A surface that mixes acidic loops, basic strands and aromatic side chains poses an awkward chemical problem. A binder must place each charge beside a suitable partner while paying for the water it displaces. Here that surface belongs to the L-amino acid N-acyltransferase YncA from Alphaproteobacteria, and the binder is a nanobody.

Target sequence: MTPVTVETAEPDDAAGCAAIVNDWIDRTDWMPRIHTRAAVVDYYRRHVLPKRLAKVARRGTFGTVSGFLALEEEAGLITDLYCAQPGRGIGRRLLEAARTQADALRLWTFVANEGARRFYAREGFKEVRRTDGDNDERLPDVLLTWERAA

Starting nanobody: QVQLVETGGGLVQPGGSLRLSCTASGFPVRDYDMNWVRQAPGKGLEWLSLIVELSDRKSYADSVKGRFTISRDNAKNTLYLQMNSLQPDDTAVYFCARRRNSISSLSGLYFDHWGQGTQVTVSS

Predicted starting complex, target first:
């Protein structure tokens, strides 16, 4: 079988990235659908892939995007880390791609997203603060940080 | 109510220095990524500098790196921009701006609040 590779996203990857996010929203009971599926595609096409460092995971050169990461490099902020099938090491590989770019990283995730929080804890992220829903979804969230050891 | 008020602009000769201040109300500046941006006459917004929430991590645009320094005083709830070696090309209205703090904001807005700006004019 062709191995999964992590590579820099291309503009045509926006639909695949958005599909992972849209599917995650639709299957996640506690996550509200506040934007249409088309609006999500437009967001990744116009505001994420052209403006951020983005990495995609896929099988072979033309394979379907199976995971992706987006990073605002100046802020050290991971704005997206999604996998179509979690638990297969793809998330860690995407995160390692971000670590080659920065000695410190941070991200926001929902408190209800226990799987993501366990993943980030295993990867050495620490919780530094929460909000009660200072976000578009109005759901409690938490800021997690990681720093490379001195 | 969230407000940002910039002060400290003015007229300065080339090679001079200015220190801009941005006083925030309605939120702690420590809890948000805070930025300086500028707009020269007839041009779009240019991002200049960032200070990361809850830390001393700072970032600068190449055009100002080495000349400008961002800082934050959490006790006074105030953001600063120290500008040295000013040149005529630095003439602009300068704004402080708060980054939108959202996991999945789809509005496309990077900044959710900024002030009215302060004019900096570099002229002999």
């Amino acid at each position: 079988m062709t191995p999964v590779t992590v590579e820099t996203a291309e503009p045509d990857d926006a639909a695949g990235c958005a599909a992972i996010v849209n599917d995650w929203i639709d299957r996640t009971d506690w996550m509200p659908r506040i934007h249409t599926r088309a609006a999500v595609v437009d967001y990744y096409r116009r505001h994420v892939l052209p403006k951020r460092l983005a990495k995609v995971a896929r099988r072979g050169t033309f394979g379907t995007v199976s995971g992706f990461l987006a990073l605002e490099e100046e802020a050290g902020l991971i704005t997206d880390l999604y996998c179509a099938q979690p638990g297969r090491g793809i998330g860690r590989r995407l995160l390692e791609a971000a670590r080659t770019q920065a000695d410190a990283l941070r991200l926001w995730t929902f408190v209800a997203n226990e799987g993501a929080r366990r993943f980030y804890a295993r990867e050495g992220f620490k919780e530094v603060r929460r909000t009660d829903g200072d976000n578009d979804e109005r759901l409690p969230d938490v800021l997690l940080t990681w720093e490379r050891a001195a | 109510q969230v407000q940002l008020v910039e002060t400290g602009g003015g007229l300065v000769q080339p090679g001079g220095s200015l220190r801009l201040s941005c006083t925030a109300s309605g939120f702690p500046v420590r809890d948000y990524d805070m930025n300086w941006v500028r707009q020269a006459p007839g041009k779009g917004l240019e991002w200049l500098s960032l200070i990361v929430e809850l830390s001393d991590r700072k970032s600068y645009a190449d055009s100002v790196k080495g000349r400008f320094t961002i800082s934050r005083d959490n006790a006074k709830n105030t953001l600063y921009l120290q500008m040295n070696s000013l040149q005529p090309d630095d003439t602009a209205v300068y704004f402080c701006a708060r980054r939108r703090n959202s996991i999945s904001s789809l509005s496309g807005l990077y900044f959710d609040h900024w002030g009215q700006g302060t004019q900096v004019t570099v002229s002999s």

All structures and binding effects are computed, and none has been measured. Numbering runs sequentially along each chain, without an antibody scheme. Mutations always belong to the binder, and each variant is compared with the working design, the best so far.

We begin with Asp31His/Ile103Leu. In CDR1, Asp31 forms a salt bridge with target Arg129. In CDR3, Ile103 rests against target Trp108, Thr109, Phe110 and Asp141. Predicted binding improves, and both mutations are kept. His31 gives up the salt bridge but retains packing and a backbone hydrogen bond to that arginine, while Leu103 lies against target Thr79. The loop may sit more comfortably this way, although neither mutation can be credited alone.

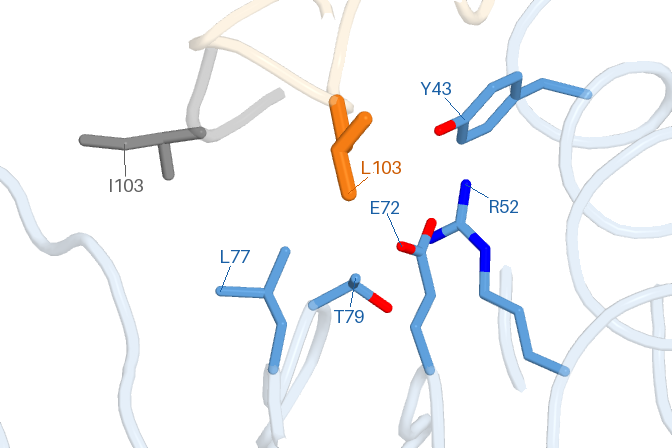
Ile103Leu near target Glu72, Leu77 and Thr79, with the old binder laid onto the new pose, the old side chain gray, the new one orange and target residues blue. Each close-up shows one of several predicted models, with close polar atoms joined by dashes; the description keeps to bonds found in a majority of the models.

Tyr110Glu replaces a CDR3 tyrosine that touches and hydrogen-bonds to target Glu72. This variant is expected to bind about as avidly as the working design, which stays as it is. The new carboxylate sits near Glu72, a like charge. Since even this exchange costs little, the tyrosine probably contributes little overall.

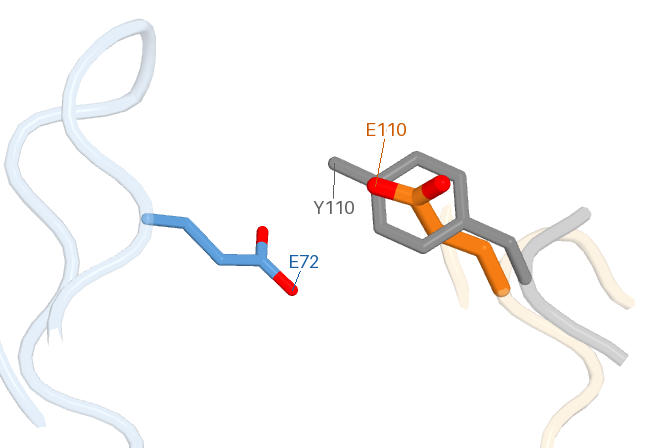
Tyr110Glu beside target Glu72.

Asp33Tyr changes the CDR1 aspartate that pairs with target Arg106. What follows is a large predicted impairment, and Asp33 stays. No reliable pose emerges, so new contacts cannot be described. Losing the charge pair, adding a bulky ring, or both could be responsible.

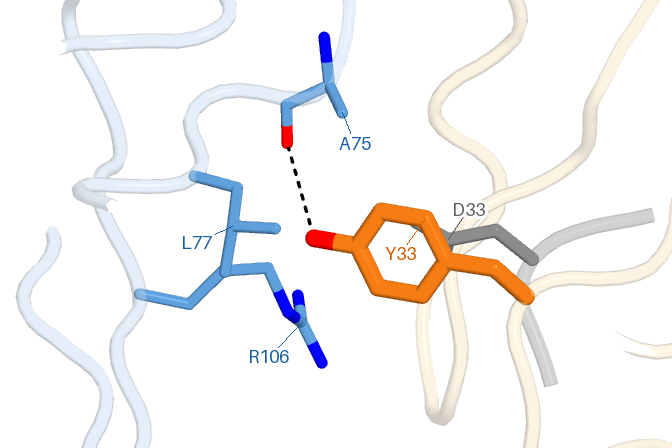
Asp33Tyr with target Ala75, Leu77 and Arg106.

Arg100Lys/Asn101Tyr alters two CDR3 neighbours. Arg100 forms a salt bridge with target Asp136, and Asn101 lies against target Trp108. Modelled binding improves greatly, and the pair joins the working design. Lys100 lies along target Trp108, pairs with Asp141 and hydrogen-bonds to the Asp134 backbone. Tyr101 contacts target Leu77, Thr79 and Trp108 and hydrogen-bonds to the Thr79 backbone. Both side chains offer a nonpolar body with a polar tip, which plausibly suits a tryptophan surrounded by polar groups.

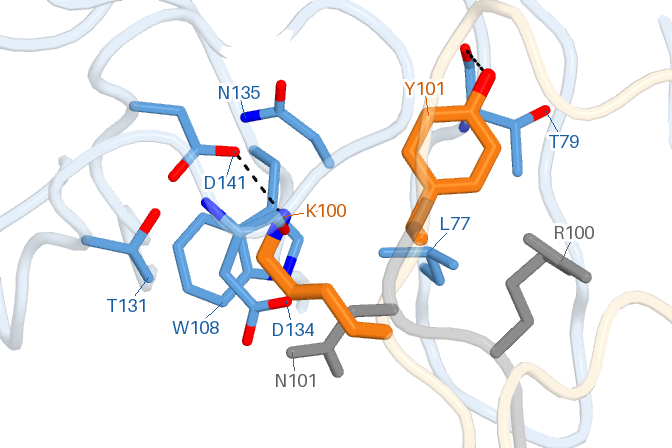
Arg100Lys/Asn101Tyr among target Leu77, Thr79, Trp108, Asp134 and Asp141.

Now consider Arg57Asn/Leu103His. In CDR2, Arg57 hydrogen-bonds to the target backbone at Glu73 and Ala104, while Leu103 by now touches target Met31. The predicted hold is looser, so neither is kept. Asn57 finds no lasting partner, and His103 settles against target Trp108, Thr109 and Phe110 and hydrogen-bonds to Asp141. The pose shifts, and binder Lys100 loses its Trp108 and Asp141 contacts. Histidine may compete with lysine for this patch, and asparagine may be too short to replace arginine.

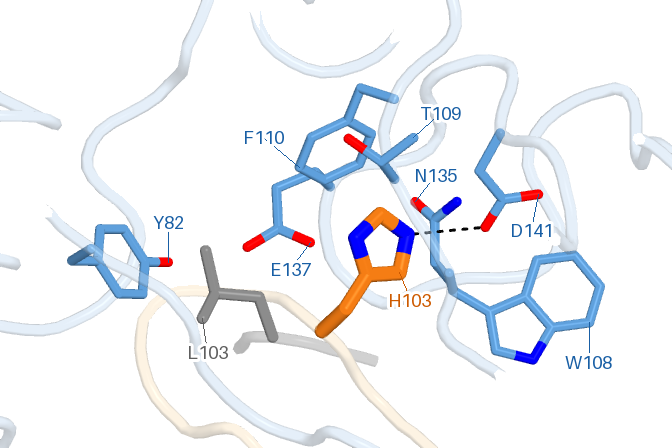
Leu103His near target Trp108, Thr109, Phe110 and Asp141.

Tyr110Gly removes the side chain that contacts target Glu72. The mutation is predicted to make the nanobody bind better, and it is carried forward. Gly110 has no persistent target contact, and binder Arg99 now approaches the like charge of target Arg52, so the contacts do not explain the gain. Perhaps glycine gives the loop room or flexibility that neither tyrosine nor glutamate allows.

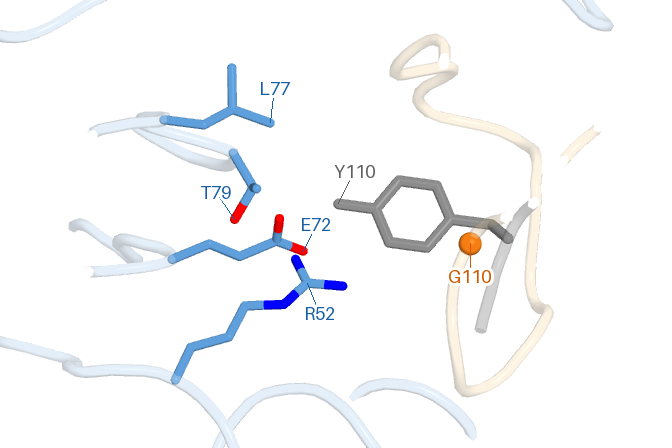
Tyr110Gly with target Arg52, Glu72, Leu77 and Thr79.

Leu54Asp/Lys100Arg changes a CDR2 leucine that only grazes target Val128, Arg129 and Leu143, together with the lysine spanning target Trp108 and Asp141. Computed binding is reduced, and the variant is set aside. Asp54 gains a salt bridge to target Arg129. Arg100 pairs with target Asp134 and Asp136 but leaves Trp108 and Asp141. Added salt bridges need not help, since charged groups must shed water to form them, and the lysine's particular placement may matter more.

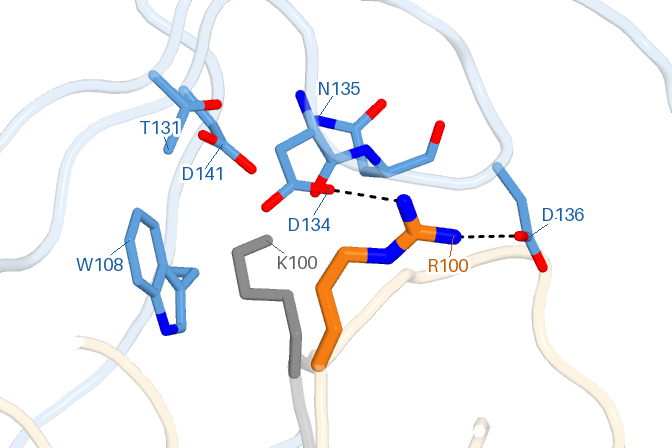
Lys100Arg among target Trp108, Asp134, Asp136 and Asp141.

Tyr32Asp/Tyr101His replaces two tyrosines. In CDR1, Tyr32 touches and hydrogen-bonds to target Asp134, while Tyr101 spans target Thr79 and Trp108. The variant is expected to bind far less avidly, and both tyrosines stay. Asp32 faces the like charge of Asp134. His101 still touches target Trp108 but trades Thr79 for hydrogen bonds to Asp141 and the Asp134 backbone, and binder Lys100 loses its salt bridge. Repulsion and competition for partners probably both contribute.

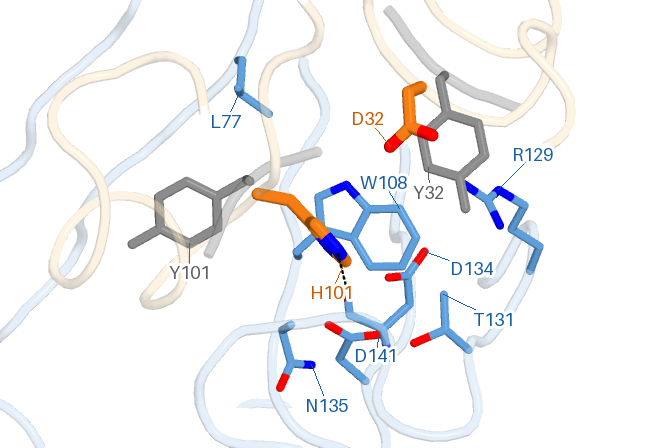
Tyr32Asp/Tyr101His near target Trp108, Asp134 and Asp141.

Tyr32Arg puts a positive charge in place of the ring that meets target Asp134. The predicted result is a severe impairment, so Tyr32 remains. Arg32 does form a salt bridge with Asp134, but binder Lys100 abandons target Trp108 and Asp141 for Asp136. A locally complementary charge can apparently disturb a more valuable arrangement next door.

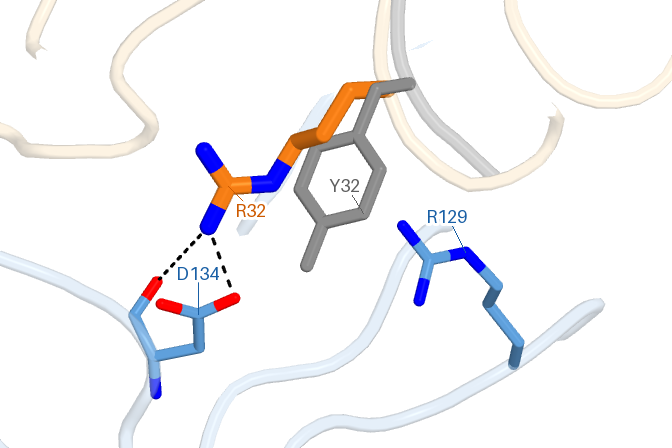
Tyr32Arg beside target Arg129 and Asp134.

In Ser59Thr/Gly108Leu, the original CDR2 serine touches target Glu74 and hydrogen-bonds to its backbone, while the CDR3 glycine brushes target His47 and Lys51. Modelled binding deteriorates, and the pair is dropped. Thr59 keeps the packing without the hydrogen bond, and Leu108 makes no closer contact than glycine did. The lost bond or reduced loop freedom could account for this.

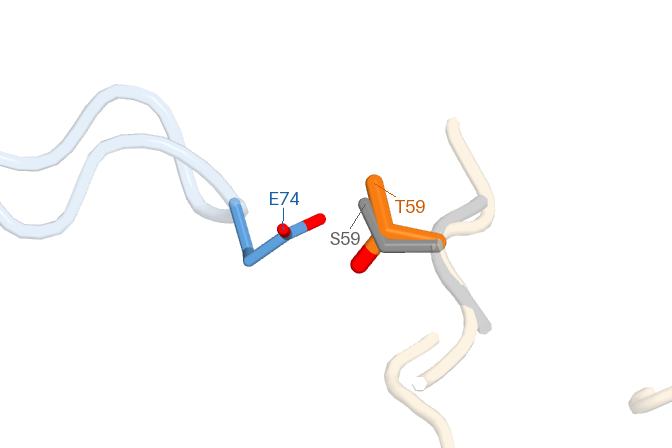
Ser59Thr beside target Glu74.

Tyr101Thr/Gly108Trp changes the tyrosine lying on target Thr79 and Trp108, along with that same lightly engaged glycine. The predicted hold is much looser, and neither is adopted. The binder's new tryptophan meets target Tyr43 and His47. Thr101 hydrogen-bonds to target Trp108 and Asp134 but misses Thr79. The pose shifts and binder Lys100 comes off the target tryptophan, suggesting that the new contacts cannot repay the rearrangement.

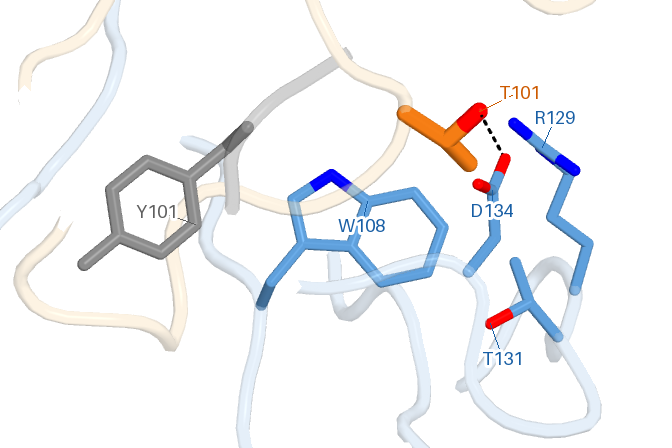
Tyr101Thr near target Trp108 and Asp134, with the old binder laid onto the new pose.

Arg98Tyr replaces a CDR3 arginine paired with target Asp134. It makes the nanobody bind far worse in the prediction, and Arg98 is retained. Tyr98 has no stable contact, while binder Lys100 turns from target Trp108 and Asp141 to pair with Asp134. By satisfying that aspartate, the arginine may free the lysine to work elsewhere.

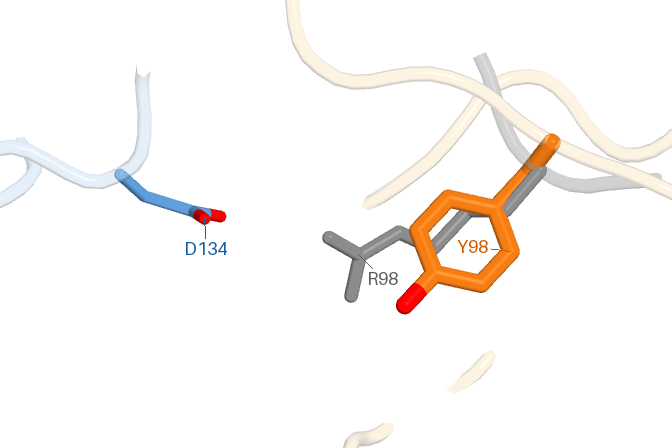
Arg98Tyr beside target Asp134.

Leu54Tyr/Lys100Met changes the leucine skimming target Val128, Arg129 and Leu143 and the lysine paired with target Asp141. Predicted binding is sharply reduced, and the working design stands. The complex cannot be modelled with confidence. Methionine resembles lysine's hydrocarbon stem but lacks its charge, which may be the problem, though the ring at binder position 54 could also interfere.

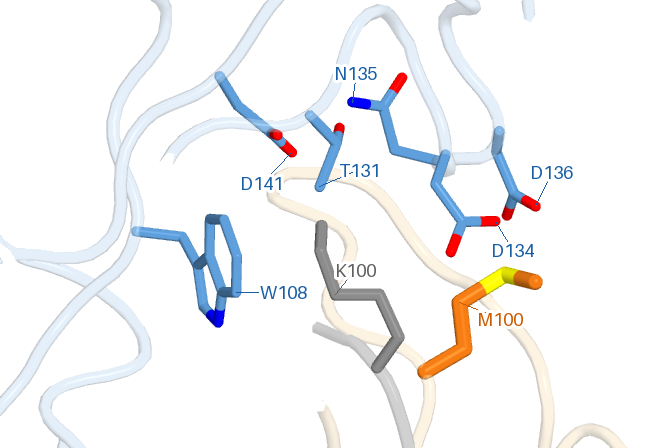
Lys100Met with target Trp108, Asp134 and Asp141.

His31Glu/Tyr101Lys introduces charges where histidine meets target Arg129 and tyrosine meets target Thr79 and Trp108. We expect much less avid binding from the computed result, so both are discarded. Glu31 forms a salt bridge with Arg129, but Lys101 brings a positive charge near that arginine and loses Thr79. Binder Lys100 also leaves target Trp108. These costs in CDR3 seem to outweigh any benefit of the new pair.

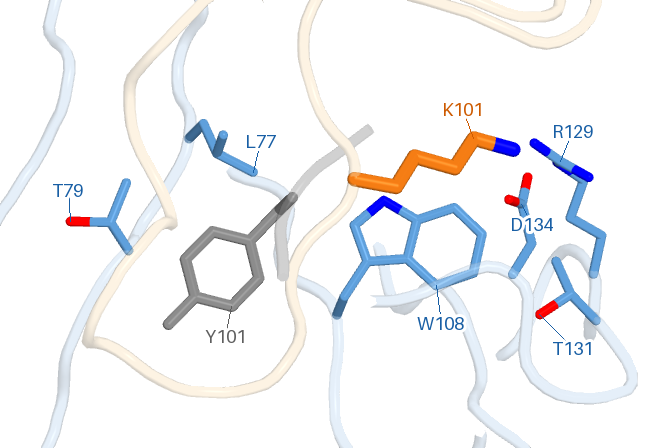
Tyr101Lys among target Thr79, Trp108 and Arg129.

Arg57His/Lys100Ser shortens two basic side chains, one bonded to the target's Glu73 backbone and the other engaging its Trp108, Asp134 and Asp141. A large predicted loss follows, and neither is kept. His57 only brushes target Glu74, Ser100 has no consistent partner, and binder Tyr101 loses target Thr79. Shorter reach is a likely cause, and the lysine and tyrosine may help position each other.

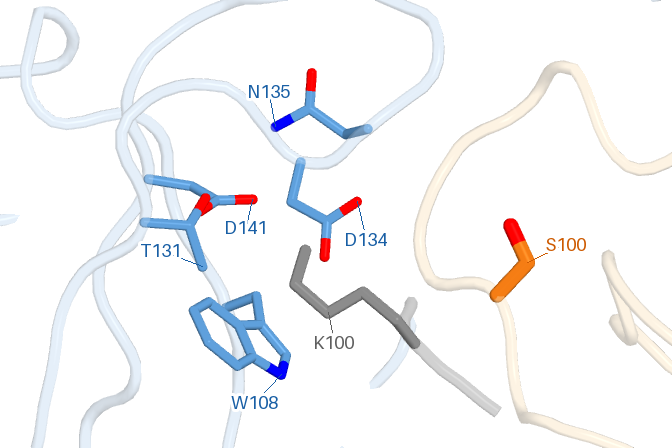
Lys100Ser with target Trp108, Asp134 and Asp141.

The best design overall carries Asp31His/Arg100Lys/Asn101Tyr/Ile103Leu/Tyr110Gly. Its interface is modelled with confidence, and it is predicted to bind far better than the starting nanobody.

Final sequence: QVQLVETGGGLVQPGGSLRLSCTASGFPVRHYDMNWVRQAPGKGLEWLSLIVELSDRKSYADSVKGRFTISRDNAKNTLYLQMNSLQPDDTAVYFCARRKYSLSSLSGLGFDHWGQGTQVTVSS

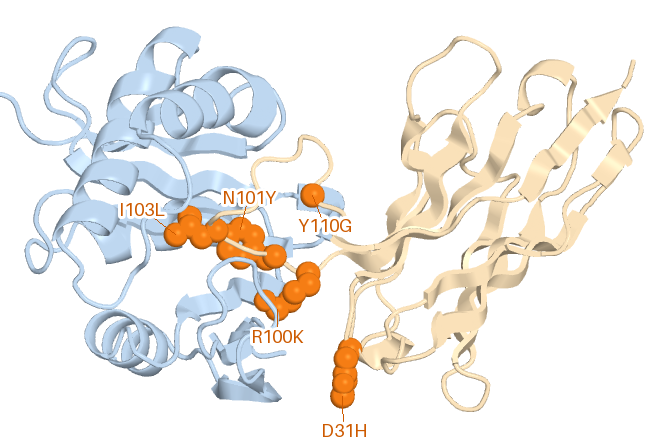
The final complex, with the target pale blue, the binder pale orange and side chains that differ from the start as orange spheres.

What does this target want? The predictions favor a CDR3 that covers target Trp108 while satisfying the polar groups around it. That means lysine at binder position 100 reaching target Asp141, and tyrosine at 101 reaching the target's Thr79 backbone, although neither position was changed alone. Single mutations support binder Tyr32 and Arg98 beside target Asp134, and a small acid, binder Asp33, opposite target Arg106. Glycine is preferred at binder position 110. Evidence for binder His31, Arg57, Ser59 and Leu103 comes only from paired changes and is less direct.

The predictions argue against either charge tried at binder position 32 and show no benefit in variants with extra bulk at 54 or 108. Above all, they disfavor changes that draw binder Lys100 away from target Trp108 and Asp141, even when a new salt bridge comes in exchange.